The starting design is an antibody Fv whose heavy and light chains sit against helices and neighboring loops of its target, a VapC family toxin from a type II toxin-antitoxin system of the Rhizobium/Agrobacterium group.

Target: MTLVIDASITASWLLPDEQSAGGQAWFTKTLRQGAAVPAIWQYEVRNILRICEKRGRLGPVGIVKALETLASLPIVTASMEGWDHIMWLSARHTLTIYDAAYLELALRVDGQLATFDRALAAAAQANGVLACV

Starting design: VH: QITLKESGPTLVKPTQTLTLTCSFSGFSMSERGTILGWIRQPPGKALEWLALIASTDTKAHTTSLKTRLTISKDTSKNQVVLTMTNMDPVDTATYYCARDIGTLYHNVLAFDIWGQGTTVTVSS VL: ELVLTQPPSVSAAPGQKVTISCSGSSSYVEFLSISWYQQLPGTAPKLLIYDNDERPSGIPDRFSGSKSGTSATLGITGLQTGDEADYYCGTFDFYLDDFVFGGGTELTVL

Predicted starting complex, target first:
Amino acid sequence: MTLVIDASITASWLLPDEQSAGGQAWFTKTLRQGAAVPAIWQYEVRNILRICEKRGRLGPVGIVKALETLASLPIVTASMEGWDHIMWLSARHTLTIYDAAYLELALRVDGQLATFDRALAAAAQANGVLACV
Amino acid sequence: QITLKESGPTLVKPTQTLTLTCSFSGFSMSERGTILGWIRQPPGKALEWLALIASTDTKAHTTSLKTRLTISKDTSKNQVVLTMTNMDPVDTATYYCARDIGTLYHNVLAFDIWGQGTTVTVSS
Amino acid sequence: ELVLTQPPSVSAAPGQKVTISCSGSSSYVEFLSISWYQQLPGTAPKLLIYDNDERPSGIPDRFSGSKSGTSATLGITGLQTGDEADYYCGTFDFYLDDFVFGGGTELTVL
Repeated sequence: MTLVIDASITASWLLPDEQSAGGQAWFTKTLRQGAAVPAIWQYEVRNILRICEKRGRLGPVGIVKALETLASLPIVTASMEGWDHIMWLSARHTLTIYDAAYLELALRVDGQLATFDRALAAAAQANGVLACV
Repeated sequence: QITLKESGPTLVKPTQTLTLTCSFSGFSMSERGTILGWIRQPPGKALEWLALIASTDTKAHTTSLKTRLTISKDTSKNQVVLTMTNMDPVDTATYYCARDIGTLYHNVLAFDIWGQGTTVTVSS
Repeated sequence: ELVLTQPPSVSAAPGQKVTISCSGSSSYVEFLSISWYQQLPGTAPKLLIYDNDERPSGIPDRFSGSKSGTSATLGITGLQTGDEADYYCGTFDFYLDDFVFGGGTELTVL
């Protein structure tokens, strides 16, 4: 079953002060079976790293290490499709377009969505696609 | 199969510039996530980290010596070079080249492969 | 200015257990990964423990690491005379891009 991950899951792997047991479990699962992400994930993760660097939470060597971790993981970026469905999910579940893109991908590939975002997790549960560790 | 070897002068006069070369085999600086560093140890004293360089050419230097240190790499020669200006007798030490273990987690940096070291004496 | 503090020396008899402490000067050490190095006389350092408690291949399980808050501990059981060495803790501060070693601990096996 295809695993879809979001930026909140990914950030827990890359930032020293966001490590958790839940995040580690998702890292292990992603390494073992891979994961899929919408195109926006690429920007969200890199923007998180840049913001953290600007705020002094991560230096340039930490950025290098974080990007190497991302490059070493079996993560596949899916094309952005189903814009009408994204708009519908956004309205139905009161999600941002960015969050709705993750949910739409999970539905389109008949997969499961892992997230630490409570609103996105609730919407995934309502659609029967919330991932369990 | 992975080896590191330090080379350079064993005697340097005060105020001169020290240039040390780390020659390595069994891996390439073009390999993703490769980081090499330099550490020194004055006789009878603790280890002191000096600098590191990543495959991406990202560099870091110990704050106290930052203005005196330059680190560079030559990927085609499998070499990393440390340059230290304005040498002083207190810089007498054994100088080591070492490689980061290269774990998947970004918050780990630890030196697992070390060269044998080269001793540099700074004396008039 | 991160400082890692170690006792200057420890000793124990062959077959006994010893622990070596490493205390960080800053609260954010809680988020940093501690490594431990053994330096036998006249040799280069050798990595014993990384990421607080992981052993590289070839390091026997009588060497162990742990961390609680800003303090880390290296444990050595079944002490052997060949364990006489200097032991260093170290960490890379990813906020400041600076690697710091502790001052070192001389282990004597009596």

Every structure and binding outcome here is computed, not measured. Antibody residues are marked heavy or light and numbered sequentially along each chain.

The heavy chain meets the target helix carrying V61, K65 and E68, with salt bridges from heavy D100 to K65 and heavy R32 to E68. CDR-H3 also reaches target W13, L14 and F27, while the light chain covers the target loops around P16 and G59. This design is the current lead, the basis for each step, until a variant outranks it.

Step 1 combines heavy Y105→A and L109→D in CDR-H3. The tyrosine rests on target F27, and the leucine grazes target V61. Predicted affinity falls sharply, and no reliable pose emerges. Lost aromatic packing or a charge in a hydrophobic spot could be responsible.

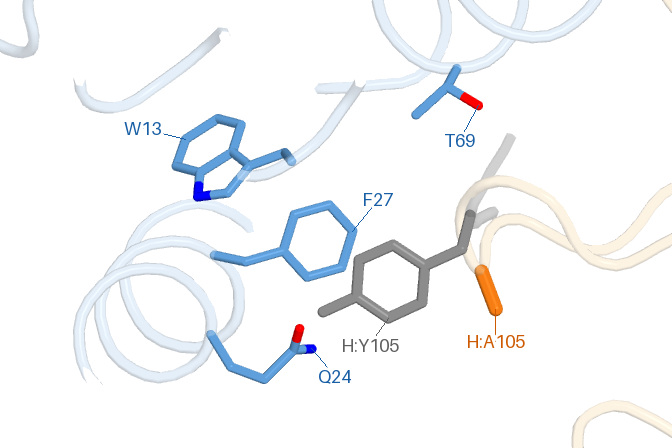
Heavy Y105→A, with the old side chain gray, the new one orange, and target W13, Q24, F27 and T69 blue. Throughout, dashed lines are the polar contacts of just the one model drawn; only those that persist from model to model count as bonds in the text.

Step 2 makes heavy D100→S, replacing the CDR-H3 aspartate paired with target K65. The substitution greatly weakens predicted binding and leaves the pose uncertain. Serine is polar but neutral, so losing the salt bridge is the likely cause.

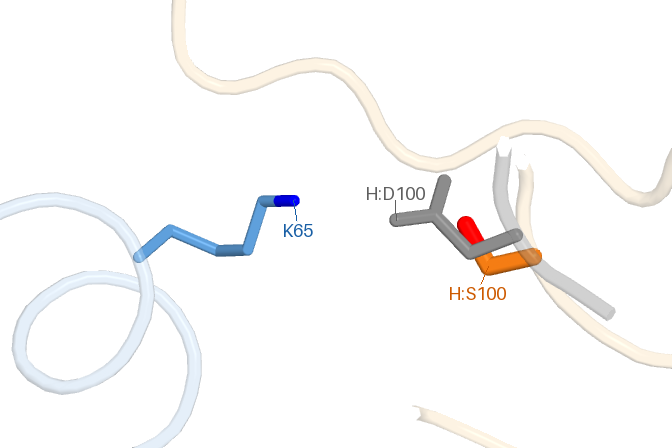
Heavy D100→S beside target K65.

Step 3 tries heavy D100→Y at the same salt bridge. Expected affinity is again far down, with no trustworthy pose. Since small and large neutral residues both fare badly, the negative charge probably matters.

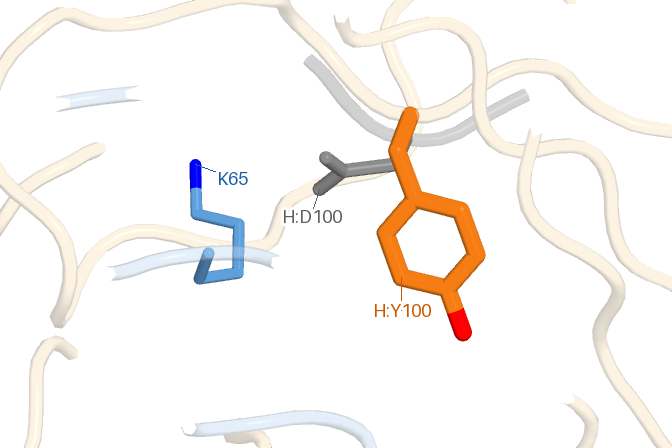
Heavy D100→Y beside target K65.

Step 4 pairs heavy T58→F in CDR-H2 with light F31→R in CDR-L1. The threonine nestles against target P60, V61 and V64, and the phenylalanine against target P16 and D17. Modelled with the target, this variant looks much weaker and cannot be placed with confidence. Crowding at the helix, loss of the light chain's ring, or both may explain it.

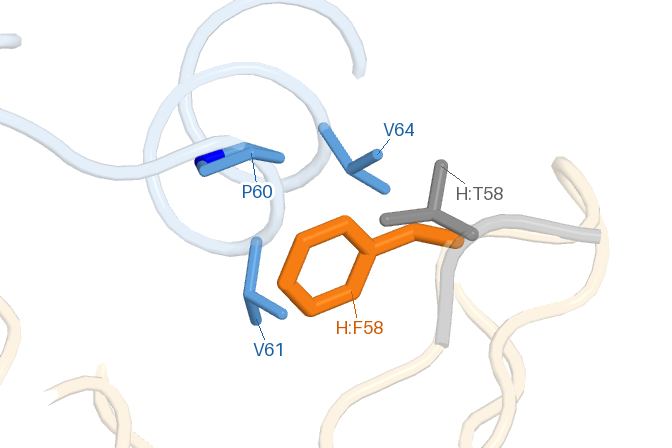
Heavy T58→F, laid onto the earlier design's pose, near target P60, V61 and V64.

Step 5 makes heavy G33→K in CDR-H1 and heavy L52→F in CDR-H2. The glycine backbone hydrogen bonds to target E68, and the leucine touches target V61. After these substitutions, the antibody is predicted to bind far more weakly. There is no dependable pose to inspect, but either larger side chain might lack room.

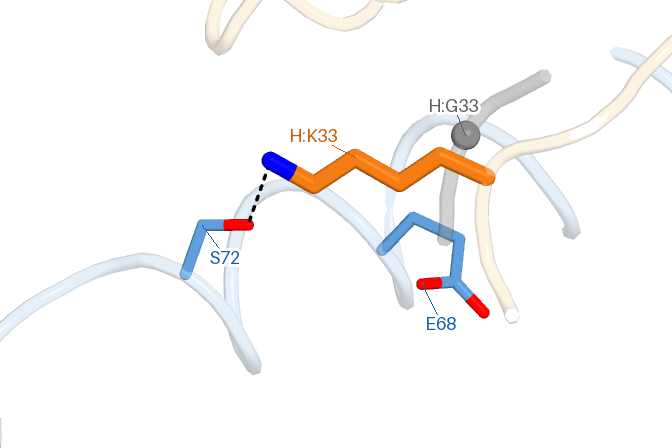
Heavy G33→K near target E68 and S72.

Step 6 combines heavy D100→K and H106→M. The aspartate pairs with target K65, while the histidine contacts target L14 and hydrogen bonds to the W13 backbone. Computed affinity drops steeply, and the pose is unresolved. A lysine facing K65 should be repelled, which fits steps 2 and 3, though the methionine's share is unknown.

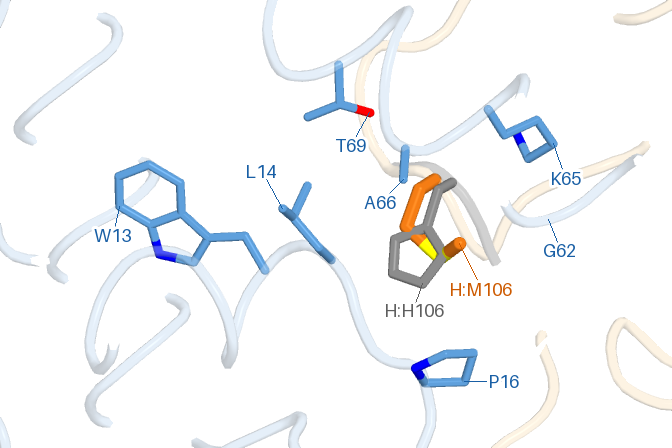
Heavy H106→M among target W13, L14, P16, K65 and T69.

Step 7 introduces heavy V108→E and L109→D. The valine backbone hydrogen bonds to target K65, and the leucine lies just within reach of target V61. The pair severely weakens modelled binding, leaving no credible pose. Acids may be hard to bury here, even near a lysine. Heavy L109→D also appears in step 1, making it a suspect, but it is never tested alone.

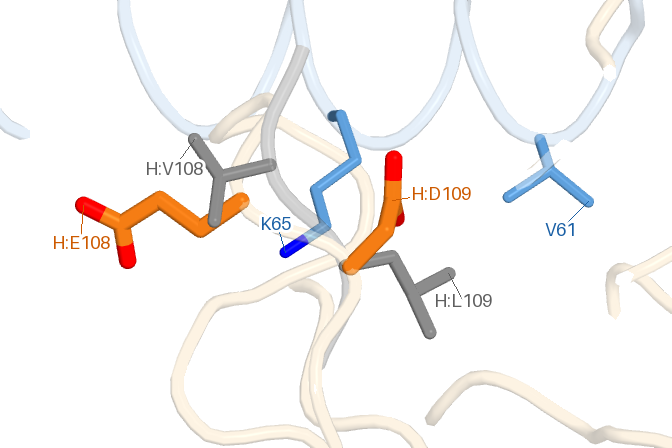
Heavy V108→E and L109→D, laid onto the earlier design's pose, near target V61 and K65.

Step 8 makes heavy R32→K and L104→V. The arginine pairs with target E68; the leucine leans on target F27 and L31, its backbone bonding to T69. Expected affinity is about level, so the starting design remains the current lead. The lysine only skims E68, and the valine T69. Heavy N107 trades target P16 for a hydrogen bond to the L14 backbone, and heavy Y105 reaches L31, perhaps offsetting the losses.

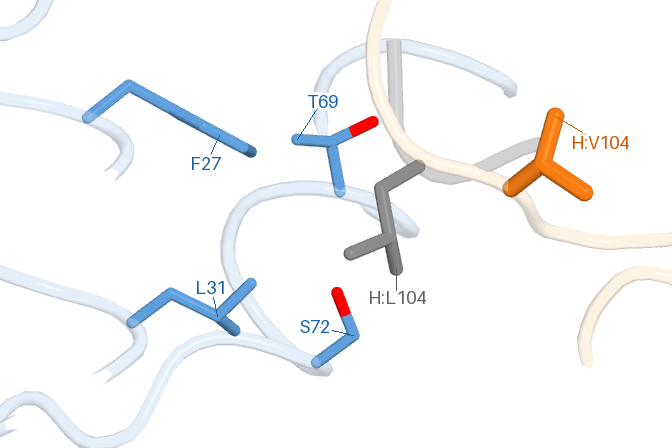
Heavy L104→V with target F27, L31, T69 and S72.

Step 9 is light Y95→R in CDR-L3, where the tyrosine lies against target R57. The modelled variant looks like a stronger binder and becomes the current lead. The arginine also lies against R57, so the contacts do not explain the gain.

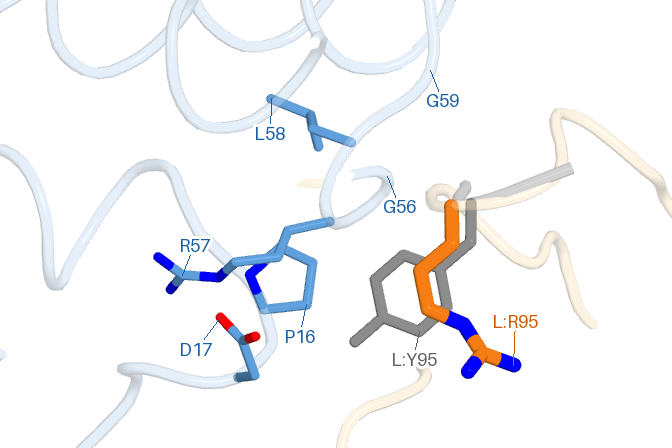
Light Y95→R near target P16, D17 and the G56 to G59 loop.

Step 10 pairs heavy G33→N with heavy L104→M. In the current lead, the glycine only brushes target E68, while the leucine meets target L31 and S72 and bonds through its backbone to T69. Afterward, the antibody is predicted to bind about as strongly as before, and neither substitution is kept. The asparagine contacts E68 and makes a backbone hydrogen bond to it, while the methionine reproduces the leucine's contacts. Both positions seem to have some latitude.

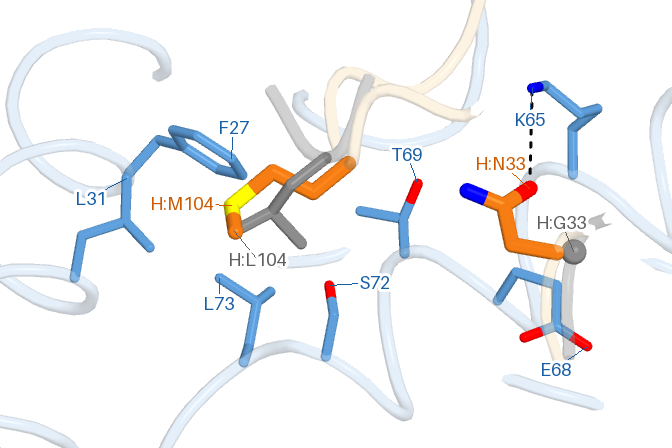
Heavy L104→M and G33→N with target L31, E68, T69 and S72.

Step 11 makes heavy Y105→W, enlarging the ring that rests on target F27. Predicted affinity stays roughly level, and the current lead stands. The tryptophan spreads across target W13, Q24 and F27, and its CDR-H3 neighbors gain contacts with Q19, K65 and E68, but heavy L104 loses target L31. Broader contact apparently brings no net benefit.

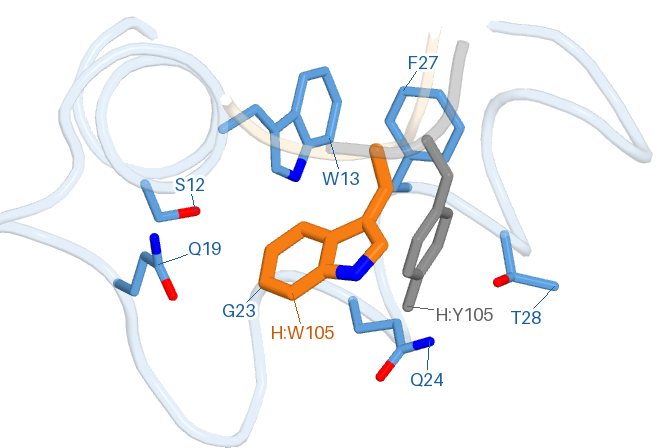
Heavy Y105→W among target W13, Q19, Q24 and F27.

Step 12 combines heavy I35→V in CDR-H1 with heavy H106→P. The isoleucine touches target K65, and the histidine now only grazes target Q19. The pair strengthens predicted binding, and both carry forward. The valine has no consistent target contact, while the proline tucks against target W13, L14, F27 and T69. Proline may add nonpolar packing and stiffen the loop, though neither substitution is tested alone.

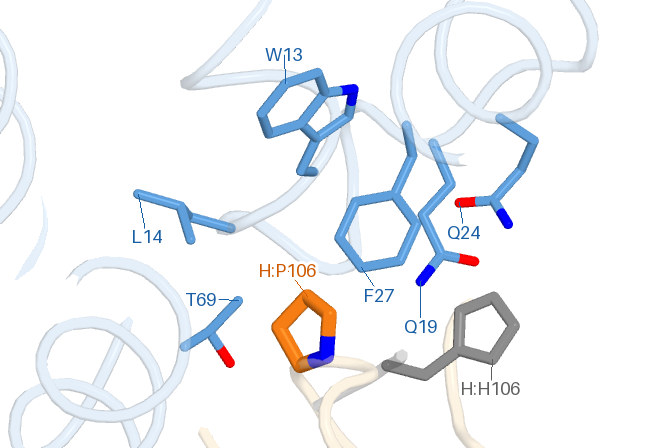
Heavy H106→P with target W13, L14, Q19, F27 and T69.

Step 13 makes heavy T56→V and Y105→F, at residues touching target V64 and F27 respectively. Expected affinity is essentially flat, so neither is kept. Both contacts persist, suggesting that the lost hydroxyls contribute little.

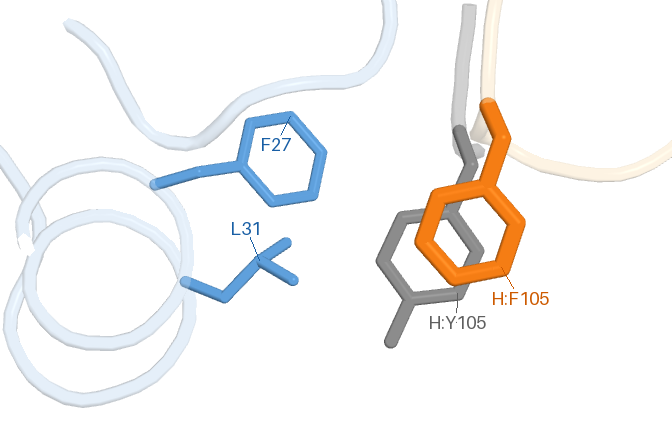
Heavy Y105→F beside target F27 and L31.

Step 14 pairs heavy A54→L in CDR-H2 with heavy Y105→N. The alanine scarcely reaches target V64, and the tyrosine still rests on target F27. In the modelled complex, this variant appears to bind more strongly, and it becomes the current lead. The leucine covers target V61 and V64, while the asparagine only skims W13, Q19 and T69. Elsewhere, heavy P106 gains target A66, light F94 gains P16, and the light F31 backbone bonds to Q19. Fuller hydrophobic packing, a resettled CDR-H3, or both could account for the gain.

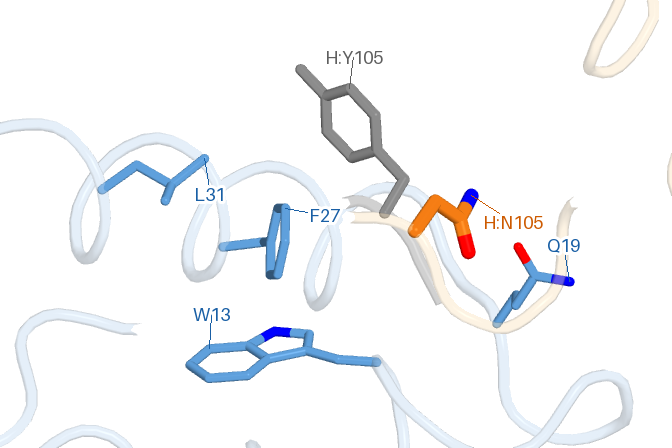
Heavy Y105→N near target W13, Q19, F27 and L31.

Step 15 makes light F31→L and D97→V. The phenylalanine contacts target P16 and D17, its backbone bonding to Q19. The aspartate, in CDR-L3, touches target G59 and V61 and hydrogen bonds to the V61 backbone. With these substitutions, the antibody is predicted to bind more weakly, so both are dropped. The leucine loses P16, the valine cannot make the aspartate's hydrogen bond, and light F94 exchanges P16 for V61. Any of these changes could contribute.

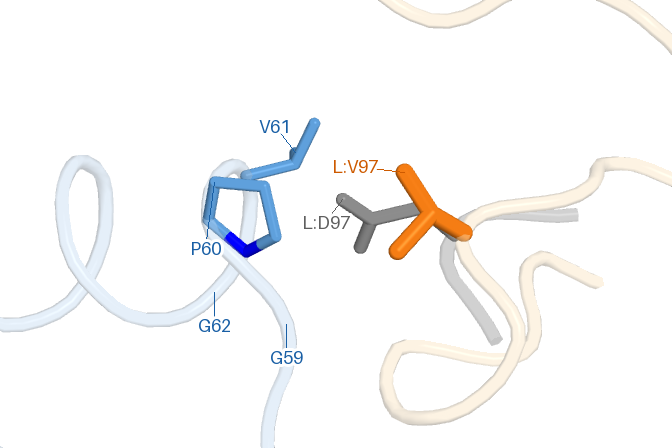
Light D97→V with target G59, P60, V61 and G62.

The best design overall is the step 14 variant, predicted to bind far better than the start. It carries light Y95→R and heavy I35→V, A54→L, Y105→N and H106→P.

Final design: VH: QITLKESGPTLVKPTQTLTLTCSFSGFSMSERGTVLGWIRQPPGKALEWLALILSTDTKAHTTSLKTRLTISKDTSKNQVVLTMTNMDPVDTATYYCARDIGTLNPNVLAFDIWGQGTTVTVSS VL: ELVLTQPPSVSAAPGQKVTISCSGSSSYVEFLSISWYQQLPGTAPKLLIYDNDERPSGIPDRFSGSKSGTSATLGITGLQTGDEADYYCGTFDFRLDDFVFGGGTELTVL

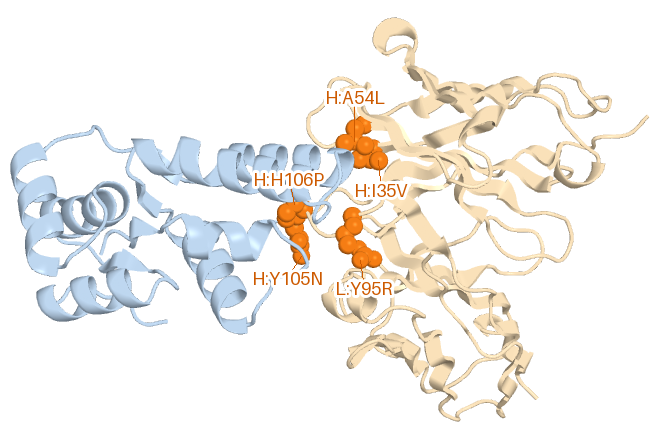
The whole final complex, with the target pale blue, the antibody pale orange, and side chains that differ from the start as orange spheres.

Against this target, the predictions most clearly favor aspartate at heavy 100, opposite target K65. Around that salt bridge, they favor close packing on target V61 and V64, supplied by leucine at heavy 54, compact threonine at heavy 58 and phenylalanine at light 92. The best model also has proline at heavy 106 between target L14 and the K65 helix, although it and the heavy 54 leucine each arrive with a partner substitution. On the light chain, the predictions prefer arginine to tyrosine at 95, and favor keeping aromatic F31 together with hydrogen-bonding D97.

Heavy 32, 56 and 104 appear to tolerate conservative changes, and heavy 105 need not be aromatic. The predictions argue against removing or reversing the charge at heavy 100. Less certainly, because the evidence comes from paired substitutions, they also disfavor acids at heavy 108 and 109, phenylalanine at heavy 52 or 58, and lysine at heavy 33.